User: How does an antibody grip a surface where greasy side chains lie among charged ones? That is the problem posed by small ribosomal subunit protein cS23 from Euglena myxocylindracea.

The target: MQKFVWKVVCLENKIAICLDQQLADKTSPVTEYFFWPQSDAWDELNKLLESKPWITLSNRIFVLNILTDLINYWDEKKSFDQSDWPLLKEKFPDVVFIYIK

The starting Fv: VH: EVQLVESGGGLVQPGGSLRLSCAASGFTFDLYSMNWVRQAPGKGLEWVGEIKSKPDGSTTHYAESVKGRFTISRDDSKNSLYLQMNSLKTEDTAVYYCARENYGFGNSSGSGGGFDPWGQGTTVTVSS VL: DIVMTQTPLSLSVTPGQPASISCKSSQSLEPFIGLNLLNWVLQKPGQSPQRLIYEASNRSSGVPDRFSGSGSGTDFTLKISRVEAEDVGVYYCMQSFDLPTFGQGTKLEIK

Folding the sequences together gives this model.
């Protein structure tokens, strides 16, 4: 069974988001990084994921719902820093948050 | 506009050293794995090595032919990629390209999209 | 290392005619069904390489639809439905399943 993980990199005044996939011992990116809020890439991401024959409708809905919740949370907070880490992990257990030192 | 510009090529004797630079612009450099690819005169393309993105730990990997002699580094604050070449051999004579690892459709990154863009190349000649 | 073998190594094509290039890998490039980590790269005379095709069949932005990629696993094909003068150059396949390796290249010329 495939596992999909959103990877979120916290940048100045924006986040960079990409989707990774895992199968057994392999990890491969599914999407490029897109930047929120600089571009509304939701429709493009939906079309991109739909174009991937190994991604089921059920998987696509699952990952896009997480993305929607993440974007809404970002729009409320306007920043993700290291002090937010415990709450972010609790709210988004299926998302990997990366901060750059 | 996404651009990569290599520099630092030149003529060097066997056993010598040379440092190549690649200046990047038009994209968030930190988020991309970067690669060096070379092309000997009249020959095909040969991958030299990679350095992973900052989120992926900036780890490096090298082709066996250069391992131990070449070192790839990056300075994310300067949007710059480097190739330090030591103990140069005549067979290292080539045009050296930097390339951004990409994923393709739309604004892509990652291993599945190959290399896009490529720089214009810088020439290294190793000769007595 | 994954060995990439291209055939033919050279093509002479009359403008308007099709062209086909084969690329075979020494091991499967398909980690998931439908995902093939195979790329096609074109180097026009006097220019740096440019990406044509990624994931075996996806055209890079700006690449005309007369270029198409197909194949899976270990066998891949690049087709040009109607060769034009601007298509001259050397075509390489490249795998990105592991540490990247290139095919030998196929030189396309107009006769």
């Amino acid at each position: 069974m495939q596992k999909f993980v959103w990877k979120v990199v916290c940048l100045e005044n924006k986040i960079a988001i990409c989707l990774d996939q895992q199968l057994a011992d392999k990890t491969s990116p599914v999407t490029e990084y897109f930047f929120w809020p600089q571009s509304d890439a939701w429709d493009e991401l939906n079309k991109l994921l739909e174009s991937k024959p190994w991604i089921t409708l059920s998987n696509r809905i699952f990952v896009l719902n997480i993305l929607t919740d993440l974007i809404n949370y970002w729009d409320e907070k306007k920043s993700f820093d290291q002090s937010d880490w415990p709450l972010l992990k609790e709210k988004f257990p299926d998302v990997v948050f990366i901060y750059i030192k | 506009e996404v651009q990569l510009v290599e520099s630092g090529g030149g003529l060097v004797q066997p056993g010598g050293s040379l440092r190549l630079s690649c200046a990047a612009s038009g994209f968030t450099f930190d988020l991309y794995s970067m690669n060096w690819v070379r092309q000997a005169p009249g020959k095909g393309l040969e991958w030299v090595g990679e350095i992973k993105s900052k989120p992926d730990g900036s780890t490096t990997h090298y082709a066996e032919s250069v391992k131990g002699r070449f070192t790839i580094s990056r300075d994310d604050s300067k949007n710059s990629l480097y190739l330090q070449m030591n103990s140069l051999k005549t067979e290292d004579t080539a045009v050296y390209y930097c390339a951004r690892e990409n994923y393709g459709f739309g604004n892509s990154s990652g291993s599945g999209g190959g290399f896009d863009p490529w720089g214009q190349g810088t020439t290294v000649t190793v000769s007595s | 290392d994954i060995v990439m073998t291209q055939t033919p190594l050279s093509l002479s094509v009359t403008p308007g005619q099709p062209a086909s290039i084969s690329c075979k890998s020494s091991q499967s490039l398909e980690p998931f069904i439908g995902l093939n980590l195979l790329n096609w790269v074109l180097q026009k005379p006097g220019q740096s390489p440019q990406r044509l095709i990624y994931e075996a069949s996806n055209r890079s932005s700006g690449v005309p639809d007369r270029f198409s990629g197909s194949g899976s696993g270990t066998d891949f094909t690049l087709k040009i439905s109607r060769v034009e003068a601007e298509d001259v150059g050397v075509y390489y396949c490249m795998q990105s399943f592991d540490l990247p390796t290139f095919g030998q290249g196929t030189k396309l010329e107009i006769k």

Reply: It has to cover nonpolar patches without burying unpaired charges. Binder residues here carry VH or VL, unprefixed residues are the target's, and numbering runs sequentially along each chain. All structures and outcomes are model predictions, untested by experiment.

Initially, VH L31 rests against V9, Y33 and F35, with VH T28 also on F35. VH K54 meets I100, VH P55 covers V9 and I98, and VH Y103 lies on P29 and T31. VL F32 and VL L35 share W54. Salt bridges join VH D56 to K7 and VL E55 to K52. Each step modifies the incumbent, the best design so far.

User: Does the binder attach better after VH K54M?

Reply: No, it is predicted to attach about as before. This CDR-H2 residue loses its charge and trades I100 for Y99. The pose shifts, adding a salt bridge from VH D30 to K101 and backbone hydrogen bonds from CDR-H3, but giving up some packing on Y33, F35 and W54. These changes may cancel, and the incumbent stays.

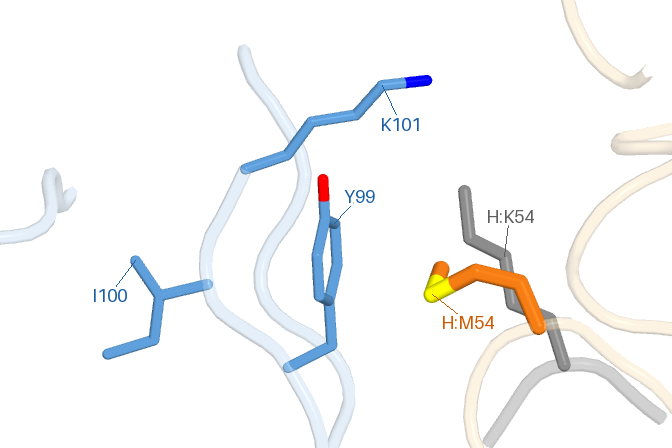
VH K54M near Y99, I100 and K101, with the old side chain gray, the new one orange and target residues blue. In every panel, a dashed line is a polar contact in that particular model; the text counts only contacts that most of the models share.

User: Should I prioritize VH T28I, VH N107Q and VH S109Y with VL F32Y?

Reply: There is no particular reason to; predicted binding is unchanged. VH I28 keeps F35, and VH Y109 reaches E32 and E44, where serine had no steady partner. VL Y32 retains L23 and W54 and hydrogen-bonds to the Q22 backbone. However, the shifted pose puts VH D56 near the like-charged D20, possibly offsetting those gains. None is kept.

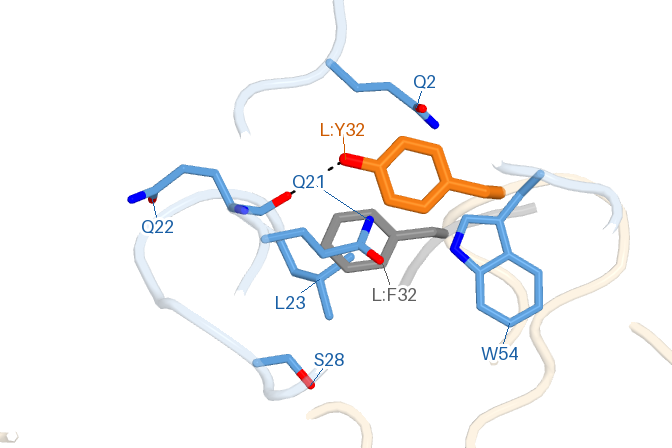
VL F32Y among Q21, Q22, L23 and W54.

User: Can I order VL F32Q without worrying about losing binding?

Reply: Yes, binding is expected to hold steady, though the incumbent stays. The CDR-L1 phenylalanine covers Q21, Q22, L23 and W54. Glutamine keeps L23 and hydrogen-bonds to Q2 and Q21, suggesting that polar contacts can replace ring packing at this partly polar spot.

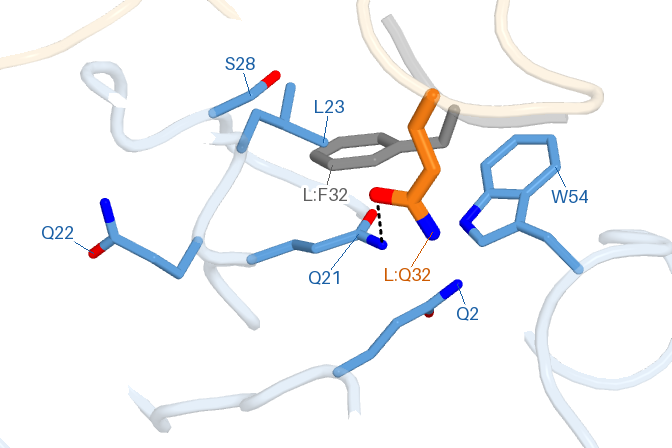
VL F32Q with Q2, Q21, L23 and W54.

User: If we introduce VH N107R, VH S109R, VL L35I and VL F97Y, should we expect improvement?

Reply: No, expect a decline, so they are dropped. In the incumbent, VL L35 leans on W54, VL F97 grazes K26, and neither VH position has a steady partner. The variant cannot be placed reliably on the target, leaving the cause unresolved.

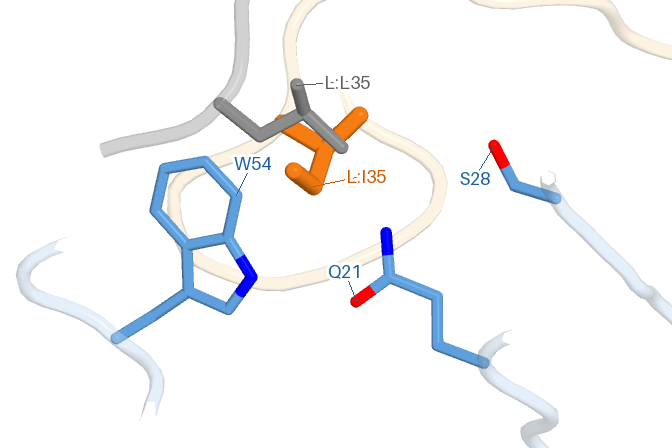
VL L35I with Q21, S28 and W54.

User: Would VH Y103W count as affinity maturation?

Reply: No, computed affinity stays flat. The larger CDR-H3 ring keeps P29 and T31, adds E32 and hydrogen-bonds to the T31 backbone, while VH T28 loses F35. The extra local contact brings no net benefit, and tyrosine stays.

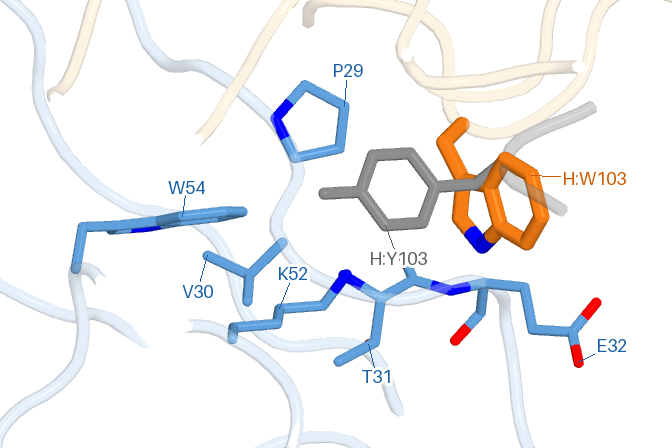
VH Y103W beside P29, T31 and E32.

User: Does VH S111G make the binder attach better?

Reply: No, modelled attachment is much the same. Neither residue holds the target steadily. Glycine's flexibility may let CDR-H3 settle differently, since the loop gains contacts with T27, S28 and Y33, but VH T28 again leaves F35. Serine is retained.

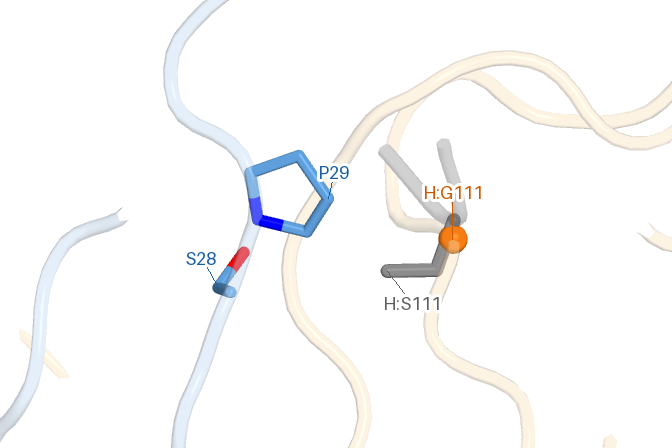
VH S111G with S28 and P29.

User: Should VH N107Y, VH S111G, VL P31N and VL F97L be a priority?

Reply: No, set them aside; predicted binding falls. The original VH residues have no steady contacts, while both VL residues skim K26 and VL P31 also skims L23. No dependable pose emerges to explain the loss, though VH S111G alone is tolerated.

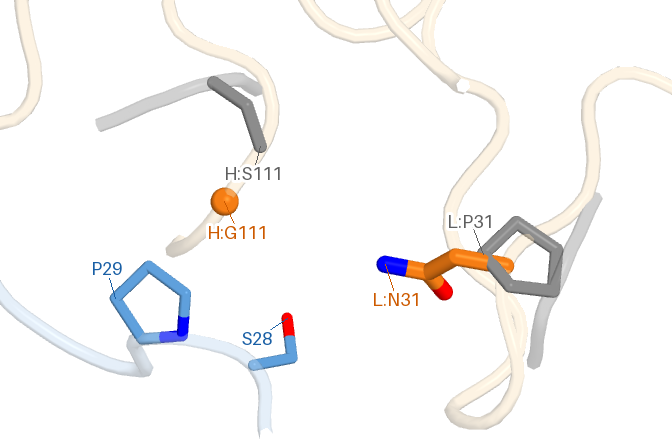
VH S111G and VL P31N with S28 and P29, the old binder laid onto the new pose.

User: Can I order VH G104R, VH N107Y, VL P31Y and VL N58Y without sacrificing binding?

Reply: Yes, predicted binding holds steady. All four positions start with little or no contact. VH R104 now pairs with D20 but approaches the positive K7. VH Y107 hydrogen-bonds to D20 and covers T27 through P29, VL Y31 lies on K26 and S28, and VL Y58 meets S51. Repulsion and the cost of stripping water from polar groups may absorb the gains. The incumbent stands.

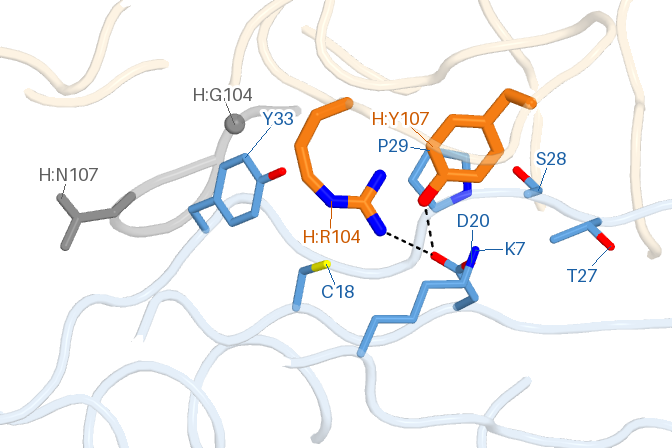
VH N107Y and VH G104R with K7, D20, T27 and Y33, the old binder laid onto the new pose.

User: Should we expect VH Y103S to improve the binder?

Reply: No, expect no meaningful change. Serine keeps P29 and loses T31, while other residues pick up K26, E32 and K101. With serine and tryptophan both tolerated, size seems to matter little here. Tyrosine remains.

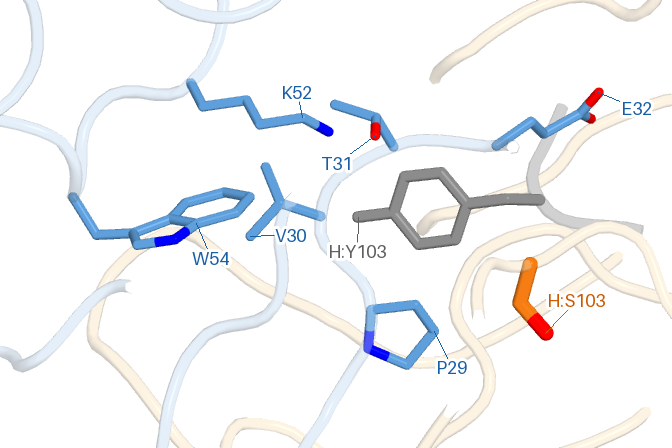
VH Y103S beside P29, T31 and E32.

User: Would VH D56E, VH Y103W, VL F32V and VL G34M mature affinity?

Reply: No, they erode predicted affinity and are discarded. They alter the K7 salt-bridge partner, the ring on P29, the ring on L23 and W54, and a glycine brushing P53 and W54. The new pose is too uncertain to assign blame, although VH Y103W alone is neutral.

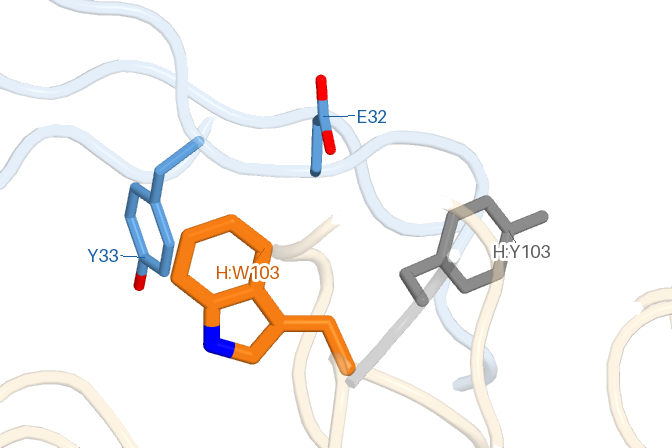
VH Y103W with E32 and Y33, the old binder laid onto the new pose.

User: Is attachment better after VH L31F, VH D56Y, VH F105L and VL P31V?

Reply: No, it is predicted to be weaker, so the incumbent stays. VH F105 and VL P31 have little contact to lose. Tyrosine removes the charge facing K7, and phenylalanine may crowd V9, Y33 and F35, but without a trustworthy pose these are only candidate explanations.

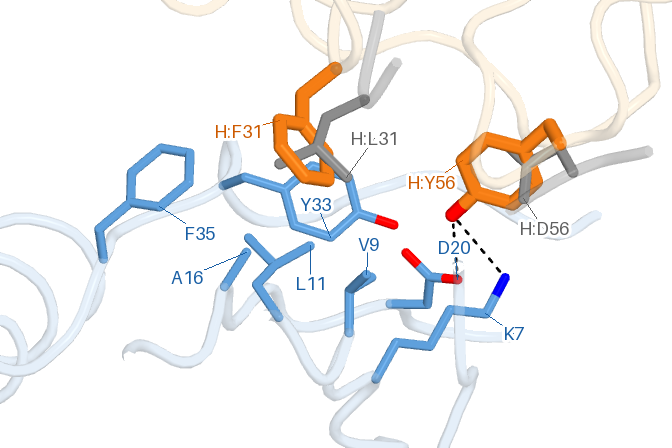
VH L31F and VH D56Y with K7, V9, Y33 and F35.

User: Should I prioritize VH L31F, VH Y103Q, VH G110L and VL P31E?

Reply: No, pass over them; computed binding falls. The leucine on V9, Y33 and F35 is replaced again, along with two residues by P29 and a proline near K26. The new contacts cannot be established, so the recurrence of VH L31F is merely suggestive.

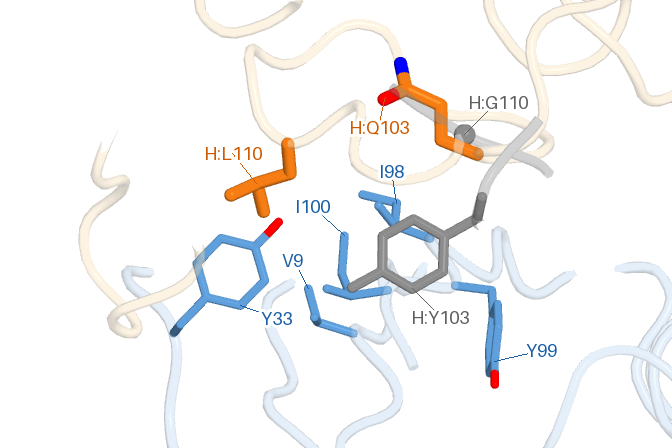
VH Y103Q and VH G110L with V9, Y33 and I100, the old binder laid onto the new pose.

User: Can I safely order VH L31M alone?

Reply: No, predicted binding drops sharply, and leucine stays. Methionine is also hydrophobic, but longer, unbranched and more flexible. No reliable pose results, yet this isolated substitution suggests that the V9, Y33 and F35 patch depends on leucine's shape.

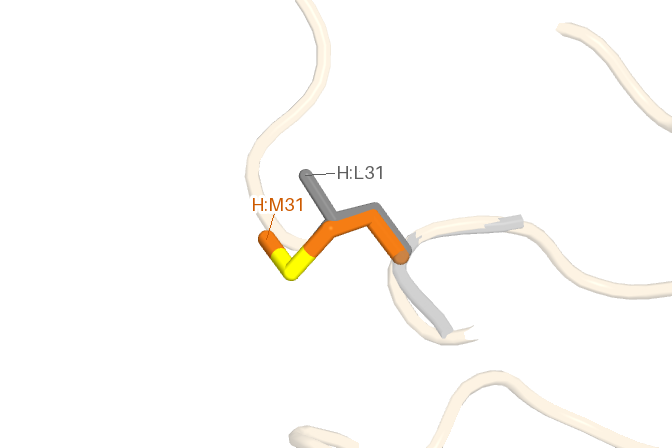
VH L31M, the old binder laid onto the new pose, with no target residue close enough to draw.

User: If we introduce VL E55Q, should the binder improve?

Reply: No, expect a decline. Glutamine nearly matches this CDR-L2 glutamate in size but cannot form its salt bridge with K52. The variant's placement is uncertain, but the charge probably matters, and glutamate is kept.

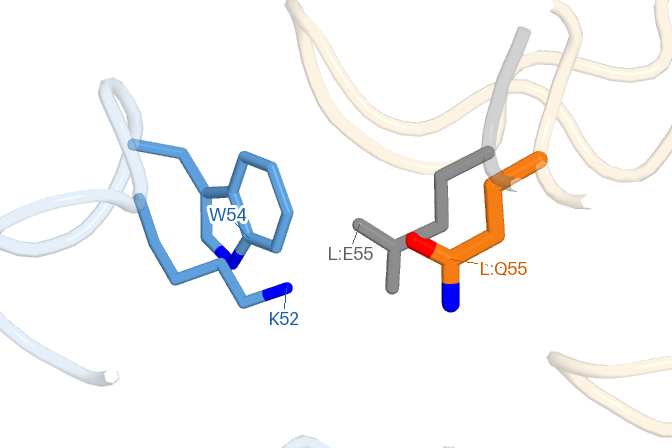
VL E55Q with K52 and W54.

User: Are VH T28V, VH L31W, VH D56Q and VL F97Q affinity-maturing together?

Reply: No, modelled affinity erodes severely, and none is adopted. The set changes both CDR-H1 residues on F35, neutralizes the partner of K7 and replaces a ring grazing K26. Tryptophan may fit the leucine's patch poorly, but there is no credible pose to separate the effects.

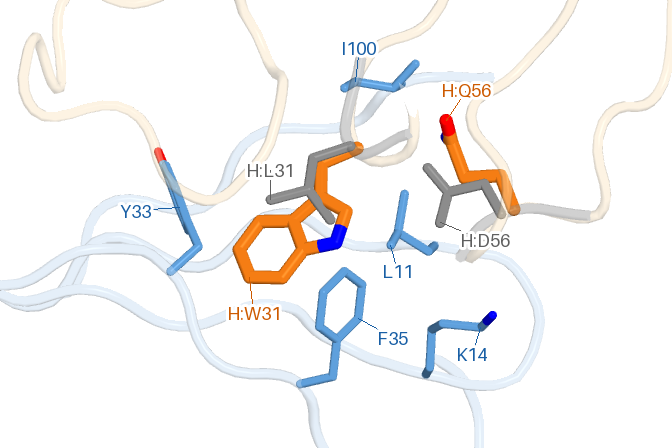
VH L31W and VH D56Q with L11, Y33 and F35, the old binder laid onto the new pose.

User: Does the binder attach better after VH D30I?

Reply: Yes, it is predicted to attach better, and this becomes the incumbent. Both side chains only brush I100, so contacts do not explain the gain. Removing a carboxylate beside a nonpolar surface may lower the cost of shedding water.

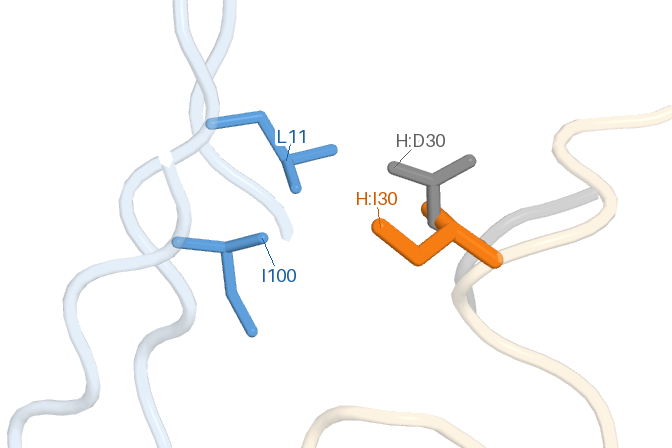
VH D30I near L11 and I100.

User: On that background, should I prioritize VH T28Y, VH E101S, VH N107K and VH G114R?

Reply: Yes, predicted binding rises, and all four join the incumbent. VH Y28 keeps F35 and reaches K14, with both packing and a hydrogen bond. VH R114 forms a salt bridge with E32, where glycine had no steady partner. The other two positions lack stable contacts before and after. The pose also shifts, bringing VH Y103 onto T27 and off E32. The tyrosine and arginine are plausible contributors, but neither is tested alone.

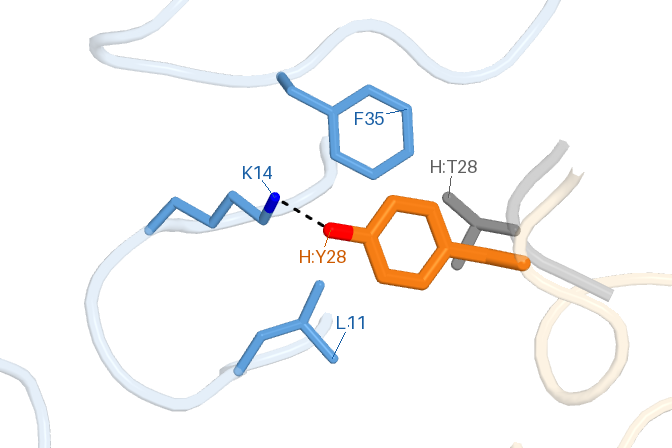
VH T28Y with L11, K14 and F35.

User: Can I add VH K54I without losing binding?

Reply: Yes, predicted binding improves slightly, so it is carried forward. Isoleucine keeps lysine's contact with I100, while VH P55 loses its own. A branched hydrocarbon may suit that neighbor. Methionine is neutral here on the starting background, so charge removal alone may not suffice.

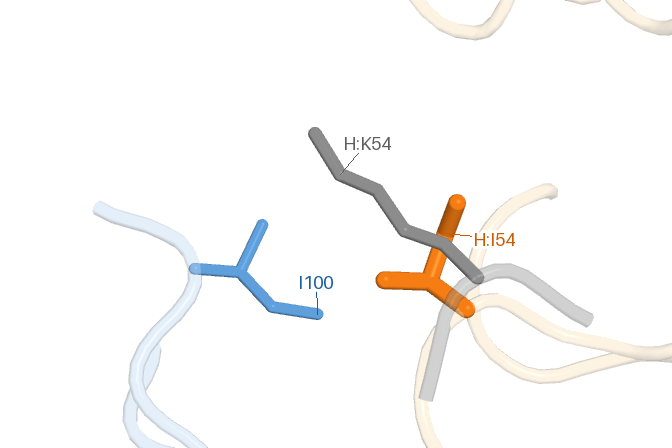
VH K54I beside I100.

User: Should we expect improvement from VH N102F, VH K107G, VL I33P and VL F97L?

Reply: No, expect no meaningful change. VH F102 exchanges a hydrogen bond to E32 for packing across C18, P29 and T31 through Y33. VL L97 gives up a backbone hydrogen bond and most contact with K26, while the other two positions remain marginal. Gains and losses may balance, and the incumbent stays.

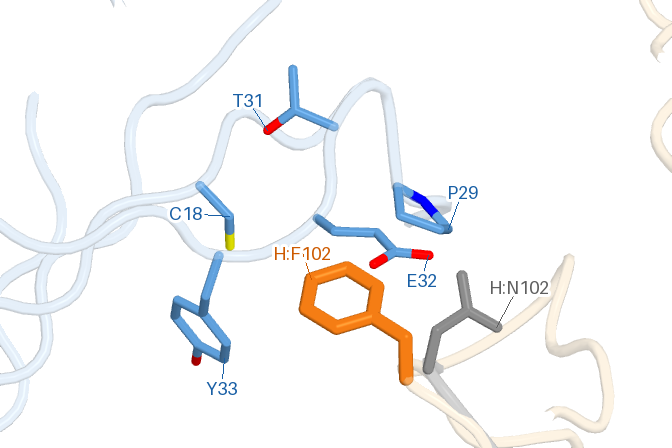
VH N102F among C18, P29, T31, E32 and Y33.

User: Which design is best overall?

Reply: The one carrying VH T28Y, VH D30I, VH K54I, VH E101S, VH N107K and VH G114R, with VL unchanged. It is predicted to bind far better than the start, with moderate confidence in its interface.

Its sequence: VH: EVQLVESGGGLVQPGGSLRLSCAASGFYFILYSMNWVRQAPGKGLEWVGEIKSIPDGSTTHYAESVKGRFTISRDDSKNSLYLQMNSLKTEDTAVYYCARSNYGFGKSSGSGGRFDPWGQGTTVTVSS VL: DIVMTQTPLSLSVTPGQPASISCKSSQSLEPFIGLNLLNWVLQKPGQSPQRLIYEASNRSSGVPDRFSGSGSGTDFTLKISRVEAEDVGVYYCMQSFDLPTFGQGTKLEIK

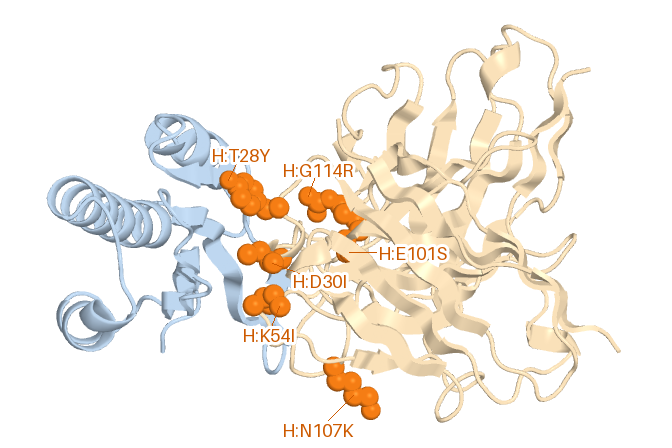
The final complex, with the target pale blue, the binder pale orange and side chains that differ from the start as orange spheres.

User: What does this target want from a binder?

Reply: The predictions favor well-fitted hydrophobic side chains flanked by matched charges. The clearest cases are leucine at VH 31 against V9, A16, Y33 and F35, glutamate at VL 55 facing K52, and isoleucine at VH 30 by I100, with a smaller benefit from isoleucine at VH 54.

Less directly, they support VH Y28 across L11, K14 and F35, VH R114 opposite E32, and VH D56 opposite K7. VH P55 and VL L35 supply further nonpolar packing, while VH 103 and VL 32 touch the target but tolerate some quite different side chains.

They argue against replacing VH L31, even with methionine, and against neutralizing VL E55. Extra contacts along K26 through Y33 repeatedly leave predicted binding flat, so more contact alone is a poor reason to choose a substitution.